# A helical minibinder against the transcription elongation factor GreB

The binder covers a surface of bacterial GreB made of several strands, short helical turns and the loops between them, where nonpolar side chains lie among aspartates and arginines. It has 65 residues and presents three helices to this surface.

Target sequence: MSRDVRNSEEAPEENDALQLEGGEEEEEEKSSSGHRRYLTRSGAERMHKELLRLLNEERPKVTAEVSAAAAQGDRSENAEYIYGKKRLREIDRRIRFLQKRLDTATIVTPSEQPDPSRVYFGATVTLEDEDEARVTYQIVGSDEIDTAGGRISVESPIAKALLRKKVGDTVEVHRPRGEIEYTLVQIRYL

Starting binder sequence: MSQQEQLYRQASGGYHDPDRRPSPEEFEELLQEYLAIFGINGDDPALRAEARRQLDAMIEAVLSR

The predicted pose of the binder on its target:
Amino acid sequence: MSRDVRNSEEAPEENDALQLEGGEEEEEEKSSSGHRRYLTRSGAERMHKELLRLLNEERPKVTAEVSAAAAQGDRSENAEYIYGKKRLREIDRRIRFLQKRLDTATIVTPSEQPDPSRVYFGATVTLEDEDEARVTYQIVGSDEIDTAGGRISVESPIAKALLRKKVGDTVEVHRPRGEIEYTLVQIRYL
Amino acid sequence: MSQQEQLYRQASGGYHDPDRRPSPEEFEELLQEYLAIFGINGDDPALRAEARRQLDAMIEAVLSR
């Protein structure tokens, strides 16, 4: 059997954008779609802080409230008991979620980006629209999205259009009212 | 102009007066732009509800500036 030809299949720029961590030796976690799931270091710190608050503050407080309500007689008619148990289930669900997502994510520190001249995961970008209005986004993982605070998913249409671009490049994003064009005016890795 | 005002303008496409609260119909139009730009699945009730809260928070921030 002669050789197989597979080398023309490589698309290095797309691989860099999708895998934002150099080396890619951490293989213990994947999203349900089979892609690596990335999380910025600051996003991981925020999630860990929330986890500790739930474990050390919120869950003990609600547990005490449920215990106090349970002492008041018929539990089936006690709105505070019923609500408190519902709240405990929500807290425990959130704790399990945070623990799992923190344990399975690939952590990226944006300031360690080896090629800061281009947009990759963790980049903070400033865009200018056709009316010269500017907006700043950070491209982050799905578990640390905060659109009001300017953190957008790496999987969003606007972030996908920006991946691997340089300052001065233009990108187009589709929306219900039509296509909008942005010019990339600044890239920072903070 | 604050970062939230800039985000609101981007999500709205510049079509709404930032000094006036959008009508319910205008809000739904803004929500569709917001969902599209940020790639949020509006068919998921939990994601749609969160997007509504975030958009409403942006509007309140702009109105109270």

Each round mutates the incumbent, the best design so far, and is compared with it. All structures and outcomes are predictions rather than measurements, and real binding may differ.

## Helix 1, helix 2 and the following loop

Round 1 makes Leu7Ala in binder helix 1, where the leucine rests against target Val135, Tyr137 and Ala148. Computed binding is essentially unchanged, and the incumbent stays. Alanine only grazes the target, while binder Phe38 gains contact with target Ile158 and binder Gln10 loses its hydrogen bond to target Asp129. Leucine's packing apparently adds little, or its loss is offset.

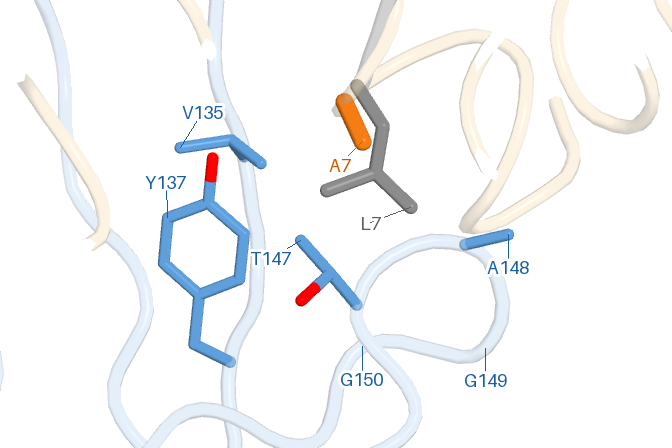
Leu7Ala near target Val135, Tyr137 and Ala148, with the old side chain gray, the new one orange and target residues blue. These views use one predicted model apiece and draw its polar contacts as dashes; some don't hold up in repeat predictions, and the text doesn't count them.

Round 2 places Gly39Leu in the loop after helix 2, where glycine skims target Ser156 and Pro157. The calculation disfavors it. The variant cannot be placed reliably on the target, perhaps because the loop needs glycine's flexibility or lacks room for a side chain.

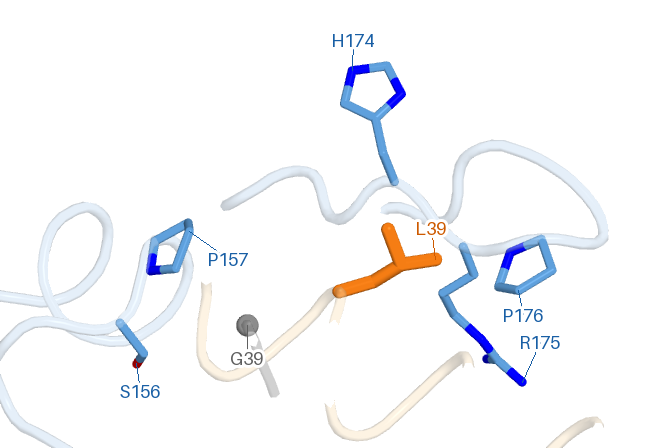
Gly39Leu beside target Ser156 and Pro157.

Round 3 tests Gln3His, replacing a helix 1 glutamine that hydrogen-bonds to the backbone of target Thr136. The two designs are about level by the score, and glutamine is retained. Histidine instead lies against target Gly149 and bonds to its backbone, which suggests an even exchange.

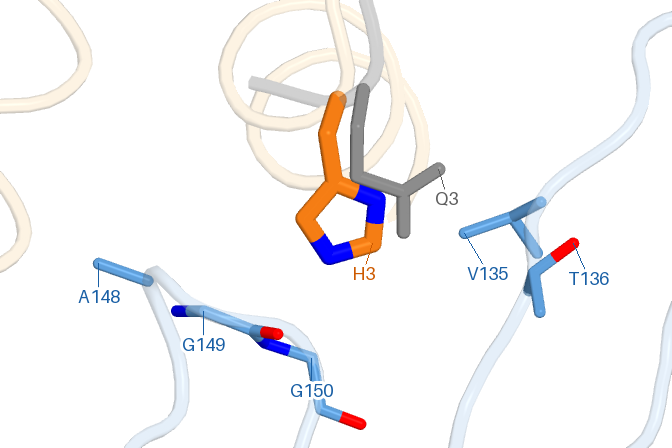
Gln3His with target Thr136 and Gly149.

Round 4 introduces Glu33Leu in helix 2. The glutamate lies along target Arg175, Pro176 and Arg177, forming salt bridges with the arginines and a hydrogen bond to the Arg177 backbone. The result is a predicted loss. No dependable bound arrangement emerges, plausibly because leucine offers this basic loop neither charge nor hydrogen bonding.

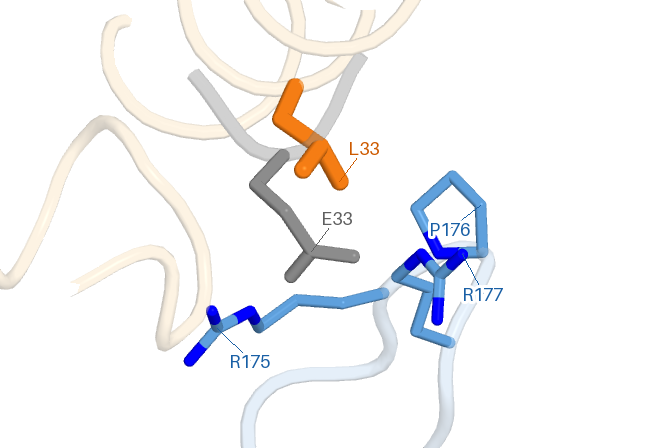
Glu33Leu facing target Arg175, Pro176 and Arg177.

Round 5 combines Glu33His, at the same arginine loop, with Gly39Leu, near target Ser156 and Pro157. Computed binding goes down, and the binder's placement is uncertain. Removing the negative charge may contribute, but Gly39Leu is disfavored alone, so histidine's share is unknown.

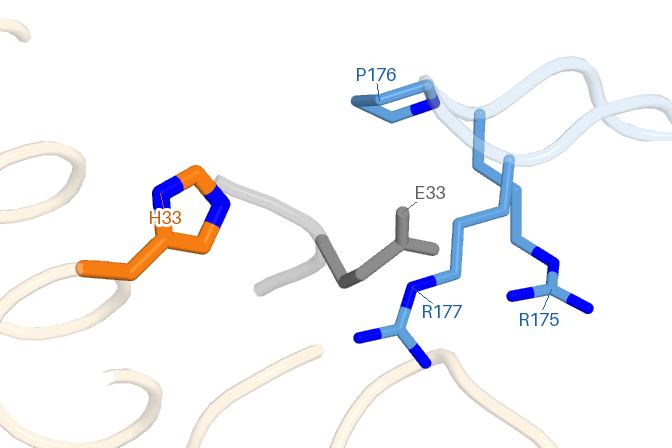
Glu33His laid onto the incumbent's pose, near target Arg175, Pro176 and Arg177.

## The patch around target Ala148 and the polar contacts

Round 6 makes Leu7Ile, changing the shape of the side chain that meets target Val135, Tyr137 and Ala148. This brings a predicted gain, and the variant becomes the incumbent. Isoleucine keeps the Tyr137 and Ala148 contacts, and binder Phe38 reaches target Ile158. That last contact also appears with alanine, so the contacts alone do not explain the gain; branching close to the backbone may simply fit better.

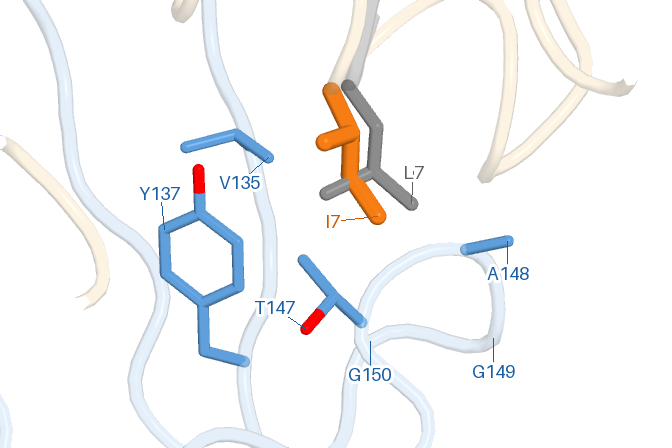
Leu7Ile among target Val135, Tyr137 and Ala148.

Round 7 pairs Ile7Ser with Met58Trp in helix 3. Both original residues touch target Ala148, and the isoleucine also meets target Tyr137. The pair is far inferior by the score and has no reliable pose. Serine may leave a nonpolar patch poorly covered, and tryptophan may crowd it, but the effects cannot be separated.

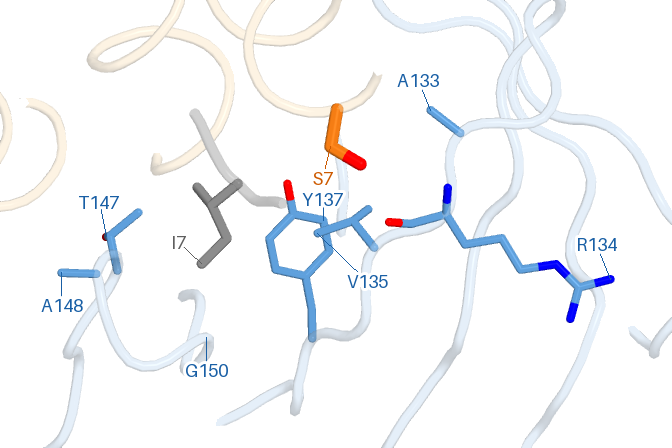
Ile7Ser laid onto the incumbent's pose, near target Val135, Tyr137 and Ala148.

Round 8 joins Gln3Asn, at the hydrogen bond to the target Thr136 backbone, with Ile7Leu, against target Tyr137 and Ala148. The combination is disfavored by the calculation. Asparagine keeps the backbone bond and leucine regains target Val135. Binder Tyr34 and Gln54 add hydrogen bonds to the target, while binder Gln10 parts from target Asp129. Reversing round 6 could account for the loss without any cost from asparagine.

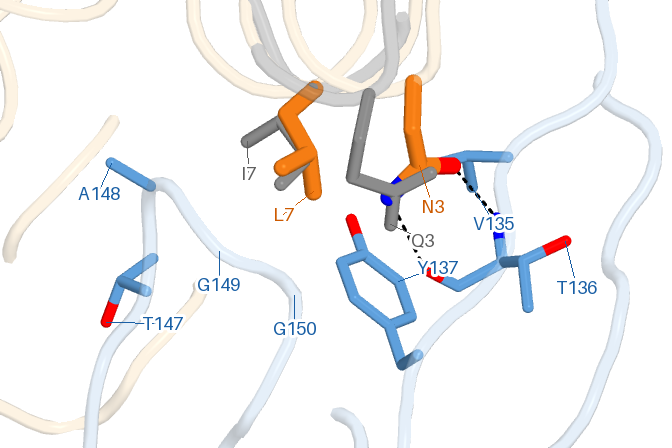
Gln3Asn and Ile7Leu with target Val135, Thr136, Tyr137 and Ala148.

Round 9 applies Glu33Leu to the Ile7 incumbent, whose glutamate forms a salt bridge with target Arg175 and bonds to the target Arg177 backbone. Computed binding falls sharply. As in round 4, the complex is poorly defined, supporting the inference that this loop needs a polar, probably acidic, partner.

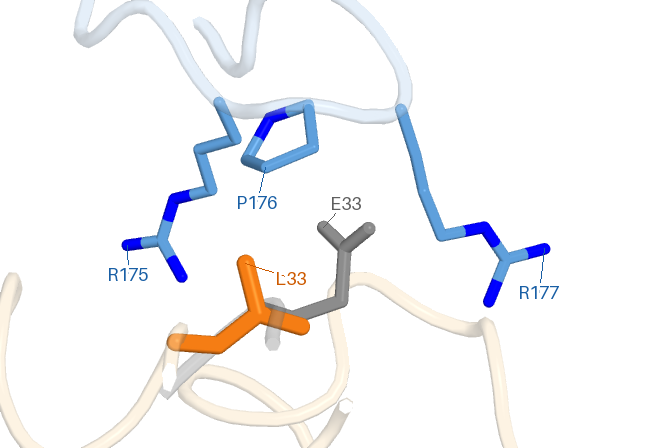
Glu33Leu alongside target Arg175, Pro176 and Arg177.

Round 10 tests Gln54His in helix 3, where glutamine only brushes target Thr147. The variant is inferior by the score. Histidine makes no persistent target contact, and the bond from binder Gln10 to target Asp129 disappears. Since round 1 loses that bond without penalty, the cause is unclear.

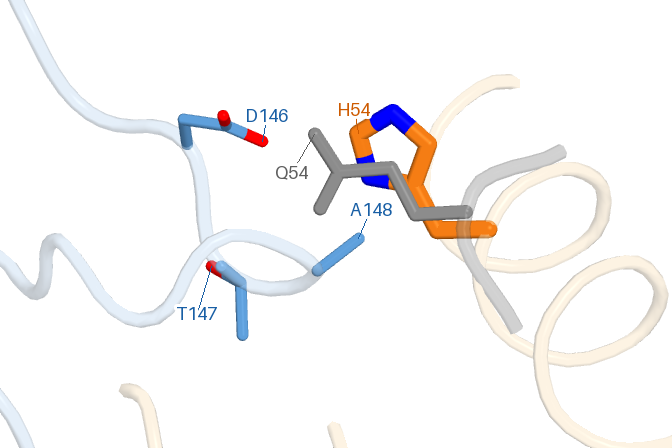
Gln54His near target Asp146, Thr147 and Ala148.

Round 11 puts Gln4Tyr and Gln10Tyr into helix 1. Binder Gln4 touches target Ala148, while Gln10 sits against target Val135 and hydrogen-bonds to target Asp129, Tyr182 and the Ala133 backbone. A large predicted loss follows, with no trustworthy placement. A bulky ring at position 10 might disrupt this polar network, although either tyrosine could be responsible.

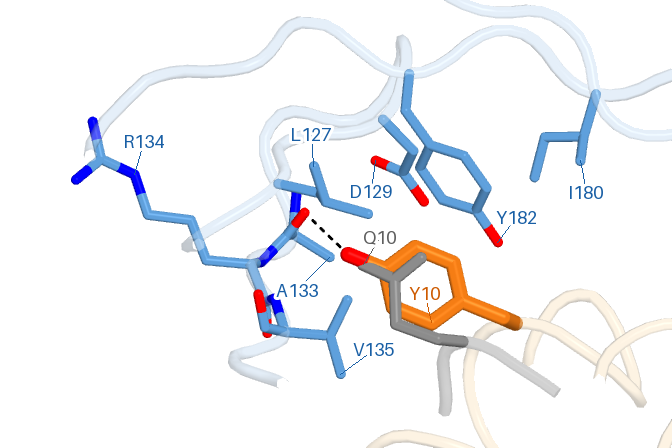
Gln10Tyr among target Asp129, Ala133, Val135 and Tyr182.

## The surface around target Pro157, Pro176 and Tyr182

Round 12 makes Ala36Asn late in helix 2, where alanine contacts target Pro176. The calculation disfavors the mutation and yields no settled pose. A polar amide is probably a poor partner for the nonpolar proline ring.

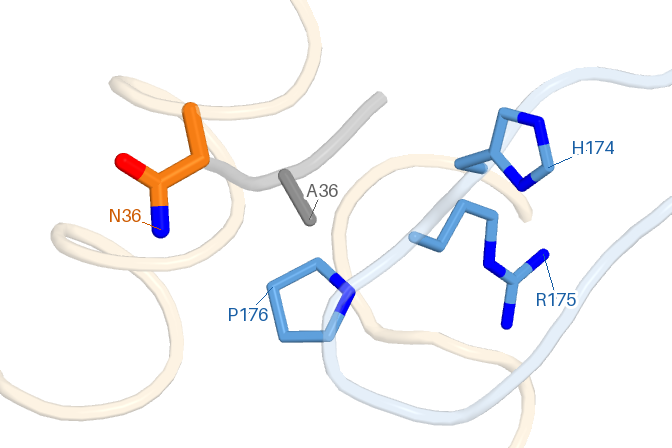
Ala36Asn beside target His174, Arg175 and Pro176.

Round 13 introduces Gly39Val at the glycine that lightly touches target Ser156 and Pro157. Computed binding drops steeply, and the bound position is again uncertain. Since leucine is also disfavored here, limited space or a backbone conformation suited to glycine seems likely.

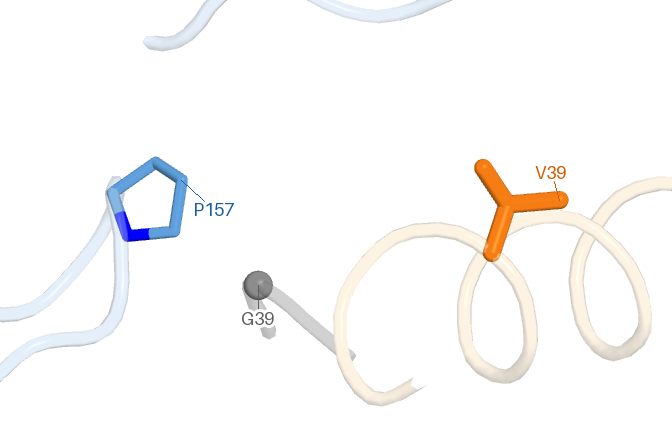
Gly39Val laid onto the incumbent's pose, next to target Pro157.

Round 14 tests Ala36Phe, again replacing the alanine against target Pro176. The variant is strongly favored by the calculation and becomes the incumbent. The ring spans target Pro157, Ile158, Val173, His174, Arg175 and Pro176, probably burying nonpolar surface that alanine cannot reach. Contacts shift elsewhere too: binder Gln4 bonds to the backbone of target Thr147 and Ala148, and binder Gln6 meets target Arg134, while binder Ile7 and Glu33 lose packing against target Ala148 and Arg175, respectively.

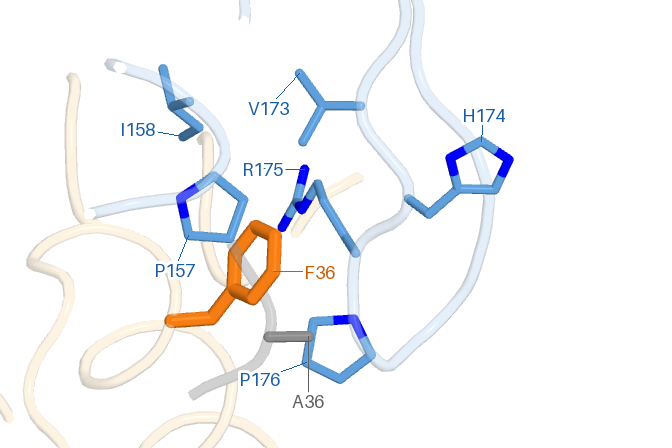
Ala36Phe with target Pro157, Ile158, Val173 and Pro176.

Round 15 combines Leu30Ile and Gln32Glu in helix 2. The leucine has no lasting target contact, and the glutamine just reaches target Pro176. The pair is superior by the score, and both mutations are carried forward. Neither new residue engages the target more closely, but binder Tyr34 now touches and hydrogen-bonds to target Thr147, binder Arg9 meets target Ala133, and binder Gln4 loses its hold on target Thr147 and Ala148. Subtle repacking or added negative charge near the target's arginine loop could be responsible; neither mutation can be credited alone.

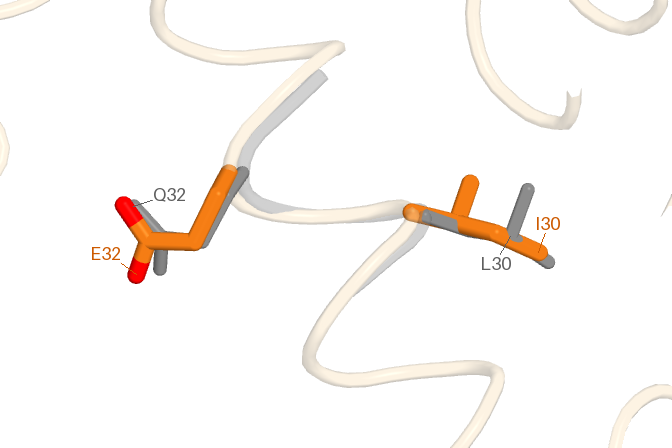
Leu30Ile and Gln32Glu, with no target residue close enough to be drawn.

Round 16 makes Phe36His, exchanging the ring that extends from target Pro157 and Ile158 to Pro176. The predicted loss is large. Histidine hydrogen-bonds to the target His174 backbone but keeps only the packing against Pro176. The new bond apparently cannot replace broad hydrophobic contact, consistent with the result for asparagine.

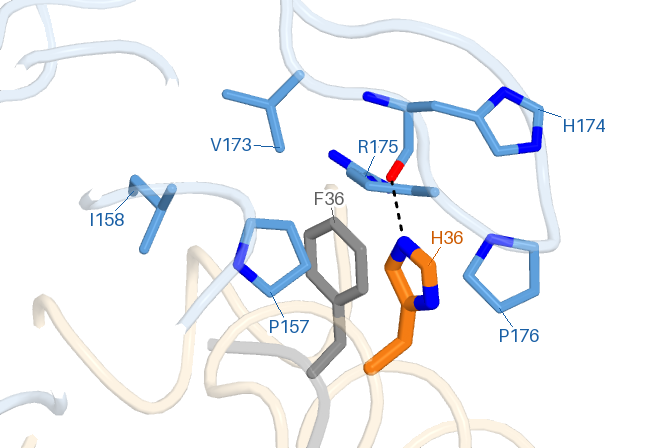
Phe36His with target Pro157, Ile158, His174 and Pro176.

Round 17 tests Gln10Glu, where glutamine hydrogen-bonds to target Asp129 and Tyr182 and rests on target Val135. Computed binding holds roughly steady, and the incumbent remains. Glutamate keeps the Val135 contact and Tyr182 bond and adds a salt bridge and a backbone hydrogen bond with target Arg175. It also brings its charge close to Asp129, so attraction and repulsion may cancel.

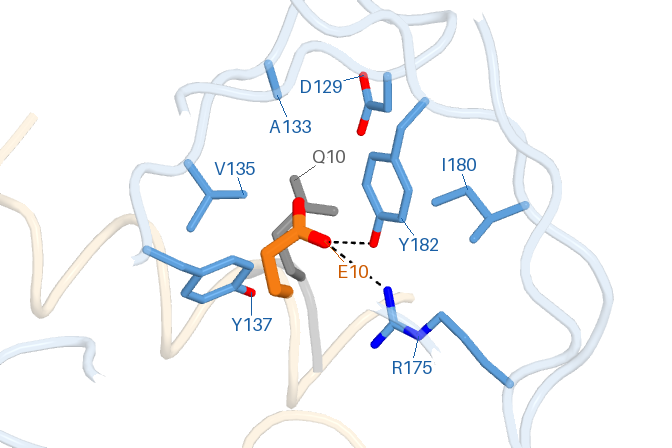
Gln10Glu among target Asp129, Val135, Arg175 and Tyr182.

## The whole interface

The best design overall is that of round 15, carrying Leu7Ile, Leu30Ile, Gln32Glu and Ala36Phe. It is far superior to the start by the score, and its interface is predicted with confidence.

Final binder sequence: MSQQEQIYRQASGGYHDPDRRPSPEEFEEILEEYLFIFGINGDDPALRAEARRQLDAMIEAVLSR

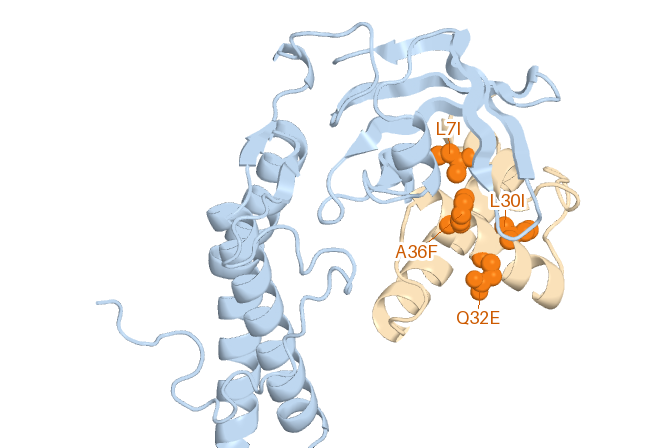
The final complex, with the target pale blue, the binder pale orange and side chains that differ from the start as orange spheres.

The predictions favor a binder anchored by helix 2, with a large nonpolar ring at position 36 between target Pro157 and Pro176, and glutamate at position 33 against the target's Arg175–Arg177 loop. Binder Tyr34, Ile37 and Phe38 extend the modelled packing over target Thr147, Tyr137 and Ile152, though they are never varied. In helix 1, isoleucine is preferred to leucine at position 7, while positions 3 and 10 accept histidine and glutamate, respectively, as alternative hydrogen-bonding residues. Binder Ile30 and Glu32 are favored as a pair.

The predictions argue against asparagine or histidine at binder position 36, leucine at 33, histidine at 54, and branched side chains in place of Gly39. Ser7 with Trp58, and Tyr4 with Tyr10, are strongly disfavored as combinations.